A protein surface that mixes hydrocarbon with charge sets a binder two tasks at once: it must cover the nonpolar side chains while leaving the charged ones either paired or in water. This site on integration host factor from Thermoleophilia is such a surface, with leucines and alanines lying among glutamates, arginines and loop backbone.

The target sequence is: MNATATVAESTQVAATPQHLKALERANEVRLARAELKRRVASGELSVAEVVLSRPWEARSMAVSDLLMSQRRWGRTRCRKLLISIPITENKQVGTMTERQVLALAAAL

The starting design, an 88-residue minibinder, is: SRAERHIQRARWIFEVVRRRYREDPGRLSAFLDVAAAVVRKMRDRLLREGLLKAFRTIRETVRTPEELERELARHSEEIARALRRAAQ

Co-folded model of the target and the binder:
């Protein structure tokens, strides 16, 4: 009864544990994705390293979005690279095959 | 520092290897080929060569999770030491 004995606190955190976990998860994804893009932009990580690791926060990111996080990479340069592999512009990191990862690494 | 950044990159690559081994031990060798292709594009020689040496050793010797952990720890320390020494 401890948790429910603090009605005001229970009201403030009345959301179920699953609901609170979902909100925390969504925020974790958003923050982790932003940090990933920052590290790519700064050169701390390469795009190839990210697509190799396929971290859960990047799984639903478009490969094009990740590529354009690099300095001096706009849509034209990104589109040219993706066509040459080939990979569609809306391909998600999590669905890349090992062959596509190899081809991307070679082209970068 | 540049040395510390490269040490963190090595650690991250080793975490990926650990995860892929855990997910599918029988495909570790194929995964290491993909990882090597990515690592070969790295500009820092000590990081690149250290990672490629680690992949070769792991492919040749690791058969159990315990062996993987020992090799990852050993190579991570070797790479870190080399990068720190070069930075002095």
């Amino acid at each position: 009864m401890n948790a429910t004995a603090t009605v005001a606190e229970s009201t403030q955190v009345a959301a179920t544990p699953q609901h609170l976990k979902a909100l925390e998860r969504a925020n974790e994804v958003r923050l982790a994705r932003a940090e990933l893009k920052r590290r790519v932009a700064s050169g701390e990580l390469s795009v190839a390293e990210v697509v190799l690791s396929r971290p859960w926060e990047a799984r639903s990111m478009a490969v094009s979005d990740l590529l354009m996080s690099q300095r001096r990479w706009g849509r034209t340069r990104c589109r040219k690279l993706l066509i040459s592999i080939p990979i569609t512009e809306n391909k998600q990191v999590g669905t890349m095959t090992e062959r596509q990862v190899l081809a991307l690494a070679a082209a970068l | 520092s540049r040395a510390e950044r490269h040490i963190q990159r090595a650690r991250w690559i080793f975490e990926v290897v650990r995860r892929r081994y855990r997910e599918d031990p029988g495909r570790l060798s194929a995964f290491l080929d993909v990882a090597a292709a990515v690592v070969r594009k790295m500009r820092d020689r000590l990081l690149r060569e250290g990672l490629l040496k680690a992949f070769r050793t792991i492919r040749e010797t690791v058969r159990t999770p315990e062996e993987l952990e020992r090799e990852l720890a050993r190579h991570s320390e070797e790479i870190a030491r080399a990068l720190r020494r070069a930075a002095q």

Every structure and every effect on binding described here is computed rather than measured. Each trial alters the parent sequence, meaning the best design so far, and residues belong to the binder unless assigned to the target.

At the outset, Arg9 and Arg20 on the binder's first helix form salt bridges with target Glu49 and Glu98, respectively. The second helix supplies a nonpolar face made of Phe31, Val34, Ala35 and Val38.

Trial 1 changes Arg19 to Thr and Val38 to Gln, and predicted affinity falls sharply. In the parent sequence, Arg19 only grazes target Ser53 and Arg54, whereas Val38 nestles against target Ala48, Glu49 and Leu52. The variant cannot be placed reliably on the target. A polar amide probably suits valine's niche poorly, though either substitution could contribute.

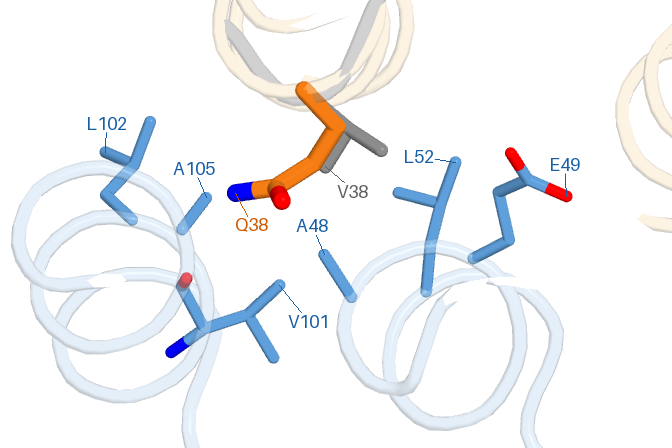
Val38 to Gln is shown near target Ala48, Glu49 and Leu52, with the old side chain gray, the new one orange and target residues blue. Throughout, dashed lines are the polar contacts of just the one model drawn; the text follows the consensus of the predictions, so the two can differ.

Trial 2 changes Arg20 to His, and there is reason to expect stronger binding. The salt bridge with target Glu98 gives way to a hydrogen bond and packing against the same residue. The binder also shifts: Phe31 reaches target Leu102, and Arg43 hydrogen-bonds to the backbone of target Ser42 and Gly43, while Val34 and Ala35 lose their packing on target Val101 and Leu52. The benefit may come from this resettling around a shorter side chain. His20 is carried forward.

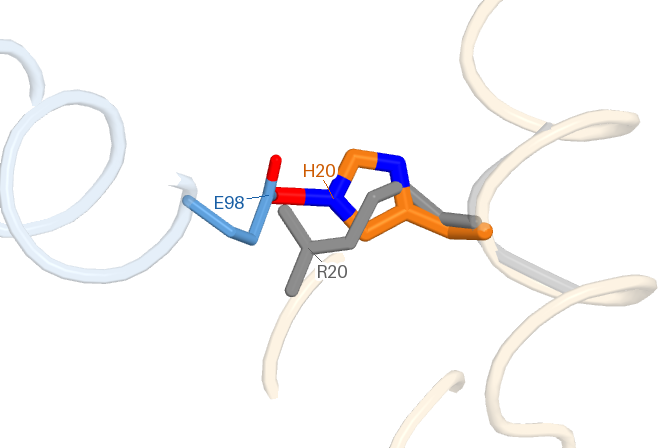
Arg20 to His is shown beside target Glu98.

When Trp12 to Tyr is applied in trial 3, modelled contact with the target weakens greatly. Trp12, on the first helix, lies against target Pro55 and Trp56 in the parent sequence, and no dependable bound arrangement emerges with tyrosine. The phenol ring may fit this spot badly, but the contacts do not reveal why.

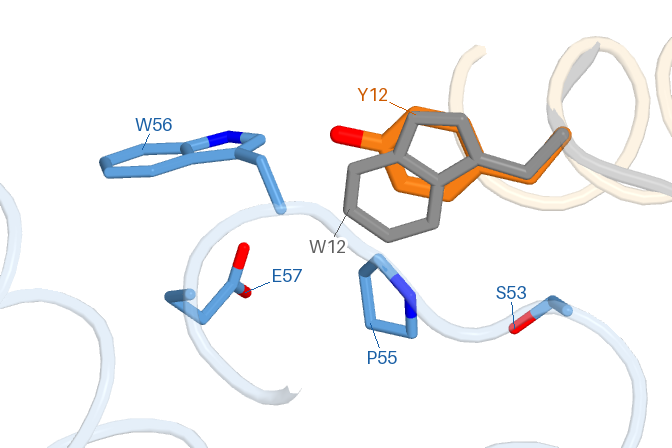
Trp12 to Tyr is shown near target Pro55 and Trp56.

Trial 4 pairs Arg5 to His with Arg43 to Asp, and the predicted grip loosens severely. Arg5, on the first helix, bridges to target Glu44 while resting against the like-charged target Arg39. Arg43, in a loop, donates hydrogen bonds to the target's backbone, which an aspartate side chain cannot do. Aspartate might also repel target Glu44, although the variant's structure is too uncertain to confirm this.

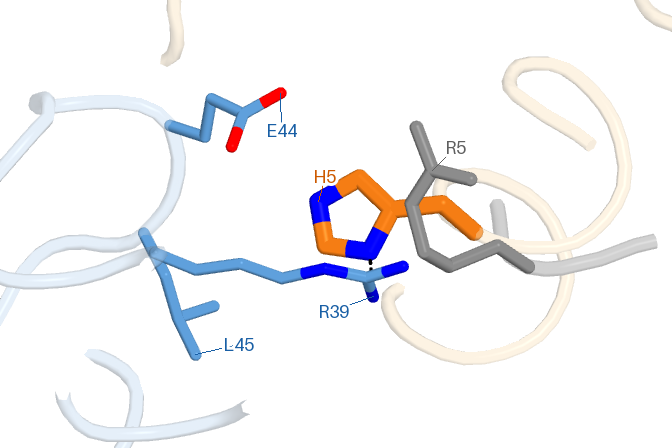
Arg5 to His is shown near target Arg39, Glu44 and Leu45.

With Ala35 to Leu and Met42 to Gln, the trial 5 variant is expected to bind far less tightly than the parent sequence. Ala35 only brushes target Leu52, and the loop residue Met42 leans on target Glu49. No convincing complex is found after the change. Crowding by leucine and the loss of methionine's nonpolar surface are both plausible causes.

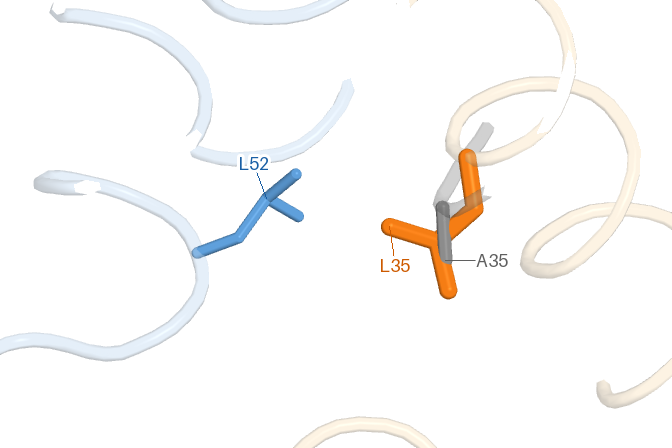
Ala35 to Leu is shown beside target Leu52.

In trial 6, the effect of His20 to Tyr with Lys41 to Tyr is a large reduction in predicted binding. Both original residues make hydrogen bonds, His20 to target Glu98 and Lys41, on the second helix, to the backbone of target Leu108. Bulky phenol rings may be unable to reproduce that geometry, though the variant's placement remains unresolved.

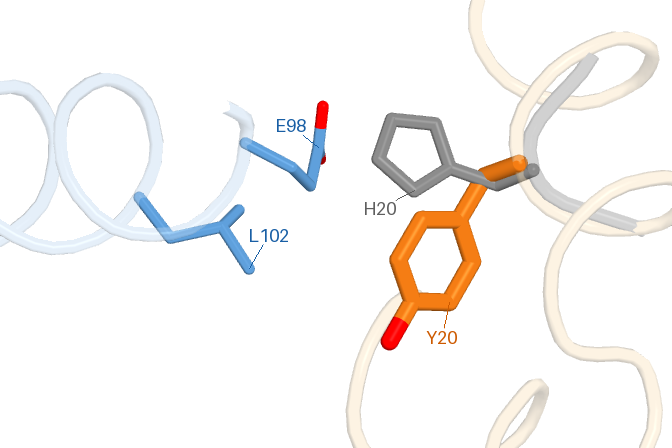
His20 to Tyr is shown near target Glu98 and Leu102.

Under Arg5 to Glu and Val16 to Arg in trial 7, computed affinity drops steeply. The new contacts look attractive, since Glu5 pairs with target Arg39 and Arg16 with target Glu98. Arg16 also hydrogen-bonds to the backbone of target Leu52, where valine simply rested on neighbouring target Ser53. However, it brings positive charge close to target Arg54, and Arg43 loses its backbone hydrogen bonds. Such costs may outweigh new salt bridges.

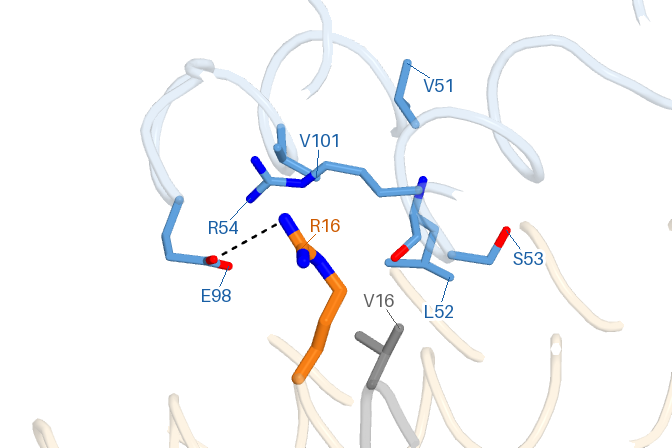
Val16 to Arg is shown among target Leu52, Ser53, Arg54 and Glu98.

Trial 8 changes Phe31 to Arg, and binding is expected to be much weaker. Phenylalanine covers target Leu52 and Leu102, whereas arginine forms a salt bridge with target Glu98 and the binder sits differently. This single substitution suggests that an ion pair here cannot repay the loss of nonpolar packing.

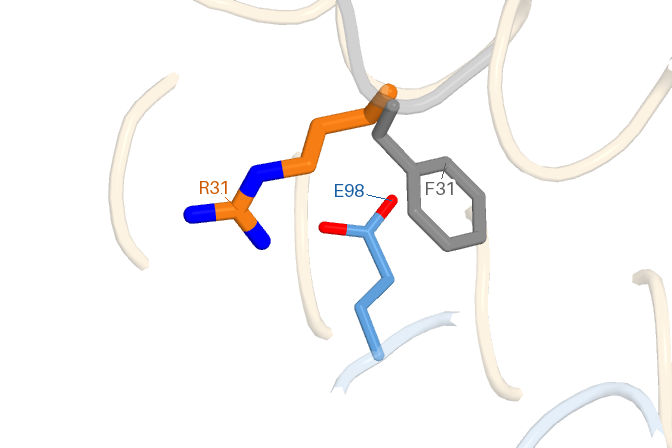
Phe31 to Arg is shown beside target Glu98.

When trial 9 applies Arg5 to Tyr and Val38 to Tyr, the association is predicted to weaken drastically. Arg5 gives up its salt bridge to target Glu44, and a large ring replaces the valine fitted against target Ala48, Glu49 and Leu52. Overfilling that space is a reasonable guess, with no trustworthy complex to check it against.

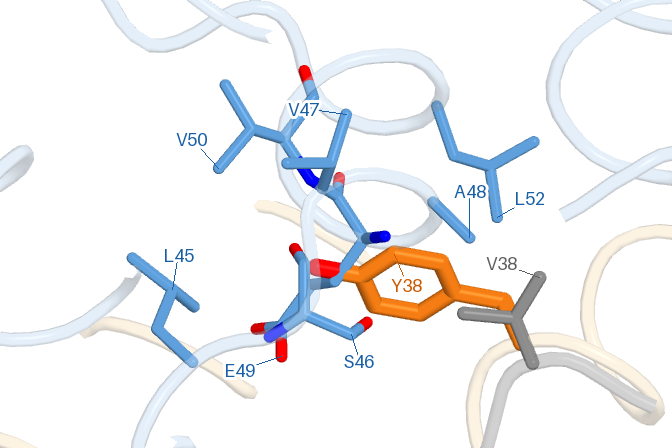
Val38 to Tyr is shown near target Ala48, Glu49 and Leu52.

Trial 10 combines His20 to Phe with Arg43 to Asp, and the modelled hold becomes far looser. Phenylalanine cannot keep histidine's hydrogen bond to target Glu98, and aspartate again removes the donor facing target Ser42 and Gly43. The binder finds no clear seat. Asp43 is shared with trial 4, which casts suspicion on it without isolating it.

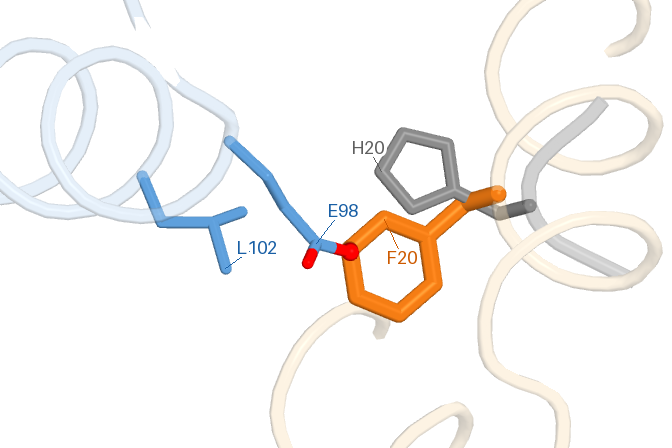
His20 to Phe is shown near target Glu98 and Leu102.

Taken alone in trial 11, Arg43 to Tyr is predicted to bind much less tightly than the parent sequence. Arginine both hydrogen-bonds to the target loop and lies against target Gly43 and Glu44, and with tyrosine the docking becomes uncertain. Position 43 thus matters in its own right, probably because a long, flexible donor suits backbone carbonyls.

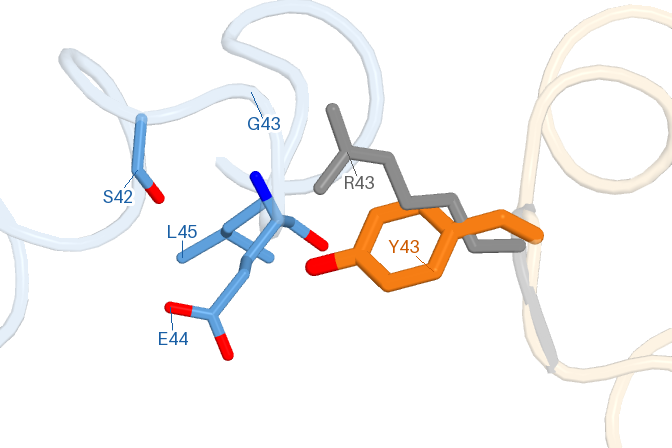
Arg43 to Tyr is shown near target Ser42, Gly43 and Glu44.

In trial 12, what Ile13 to Leu and His20 to Val do to predicted binding is improve it. Leu13, on the first helix, skims target Leu52 and Ser53 much as isoleucine does, while Val20 gives up the hydrogen bond and scarcely meets target Glu98. Elsewhere, Val34 gains packing on target Ala105 and Ala106, and Phe31 leaves target Leu52. The gain may therefore be indirect, and neither substitution can claim it alone. Both enter the parent sequence.

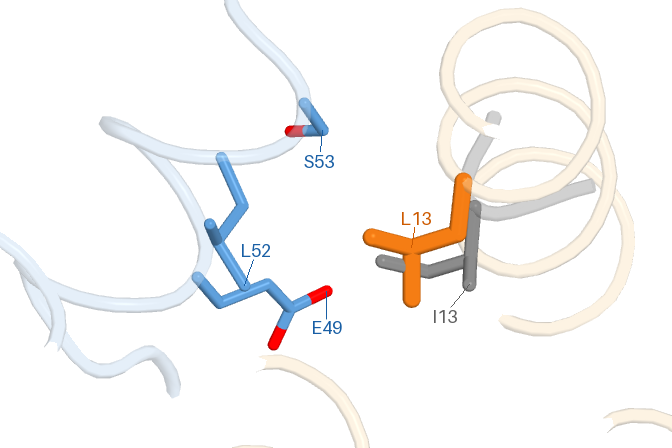
Ile13 to Leu is shown near target Glu49, Leu52 and Ser53.

Under Glu23 to Lys and Arg43 to Val in trial 13, predicted affinity goes down a long way. Glu23, on the first helix, sits near the like-charged target Glu98, but lysine forms no lasting contact in its place. Val43 likewise fails to engage the target loop, and the binder adopts a different position. Losing Arg43 is the likelier cause, given trial 11.

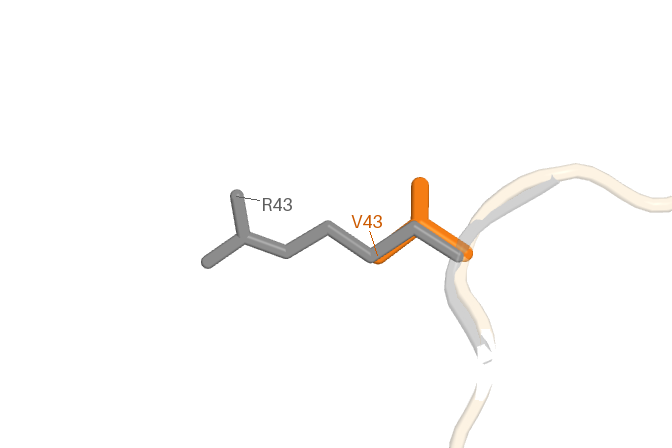
Arg43 to Val is shown with no target residue close enough to be drawn.

Trial 14 changes Val34 to Ile and Val38 to Leu, and there is reason to expect far weaker binding. Val34 fits against target Leu102, Ala105 and Ala106, and Val38 against target Ala48, Glu49 and Leu52. Each substitution adds just one carbon and stays nonpolar, yet no well-defined complex results. At least one of these sites seems strict about size or shape.

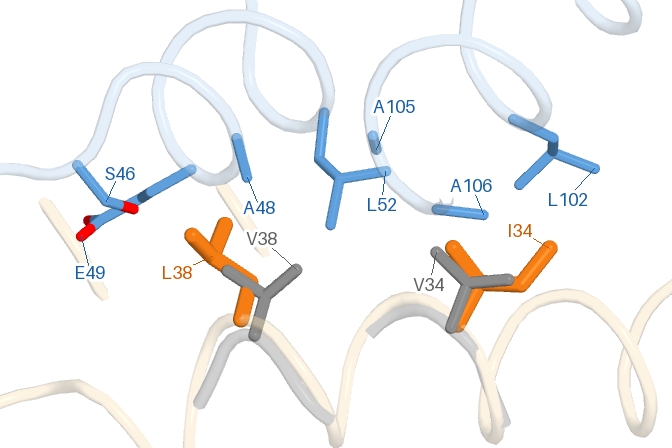
Val34 to Ile and Val38 to Leu are shown near target Ala48, Leu52, Leu102 and Ala105.

When Arg5 to Asn and Trp12 to Gln are applied in trial 15, contact with the target is predicted to strengthen. Asn5 hydrogen-bonds to target Arg39, replacing a close approach of two positive charges. Gln12 gives up tryptophan's packing and only lightly meets target Ser53 and Pro55. Relief of repulsion may explain the gain, though the pair is not separated. A large ring at position 12 is evidently dispensable in this setting, which leaves the tyrosine result unexplained. Both substitutions are kept.

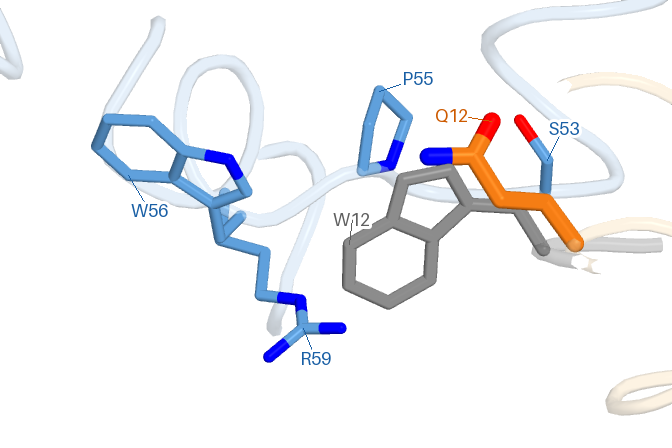
Trp12 to Gln is shown near target Ser53, Pro55 and Trp56.

Trial 16 changes Asn5 to Ile and Arg9 to Lys, and the computed grip slackens greatly. Isoleucine's side chain cannot hydrogen-bond to target Arg39. Lysine keeps the charge that pairs with target Glu49 but lacks arginine's reach and forked tip. Either loss could matter, and the variant yields no reliable structure to tell them apart.

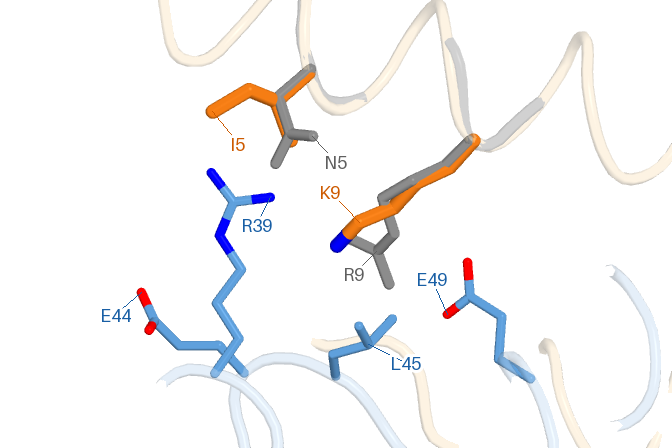
Asn5 to Ile and Arg9 to Lys are shown near target Arg39, Glu44 and Glu49.

The best design overall comes from trial 15 and is predicted to bind far better than the start. It carries Arg5 to Asn, Trp12 to Gln, Ile13 to Leu and Arg20 to Val, and its interface is modelled with confidence.

Its sequence is: SRAENHIQRARQLFEVVRRVYREDPGRLSAFLDVAAAVVRKMRDRLLREGLLKAFRTIRETVRTPEELERELARHSEEIARALRRAAQ

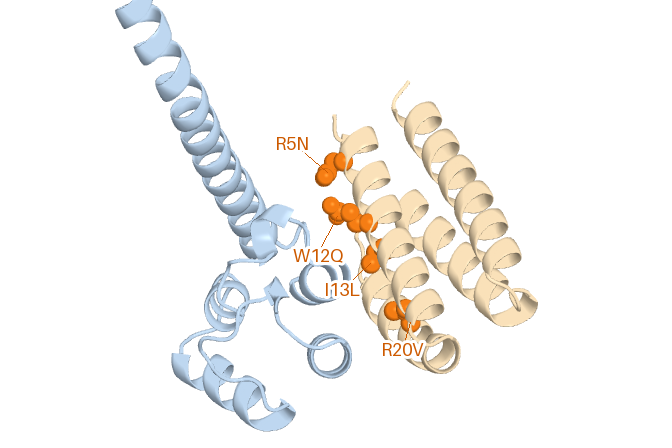
The final complex is shown with the target pale blue, the binder pale orange and the side chains that differ from the start as orange spheres.

Against this target, the predictions favor a closely fitted nonpolar center: an aromatic Phe31 on target Leu102, a compact Val34 on target Leu102, Ala105 and Ala106, and an equally compact Val38 on target Ala48, Glu49 and Leu52. Val16 and Met42 add packing on target Ser53 and Glu49. Around that center, they favor Arg43 as a donor to the backbone of target Ser42 and Gly43, and a neutral hydrogen-bonding residue at position 5 facing target Arg39. Arg9 and Arg19 supply salt bridges to target Glu49 and Glu98, while positions 12, 13 and 20 need little direct contact.

The predictions argue most directly against arginine at position 31, tyrosine at position 12 and replacing Arg43. On the less certain evidence of paired substitutions, they also discourage enlarging the central valines and adding salt bridges at the expense of existing packing and backbone hydrogen bonds.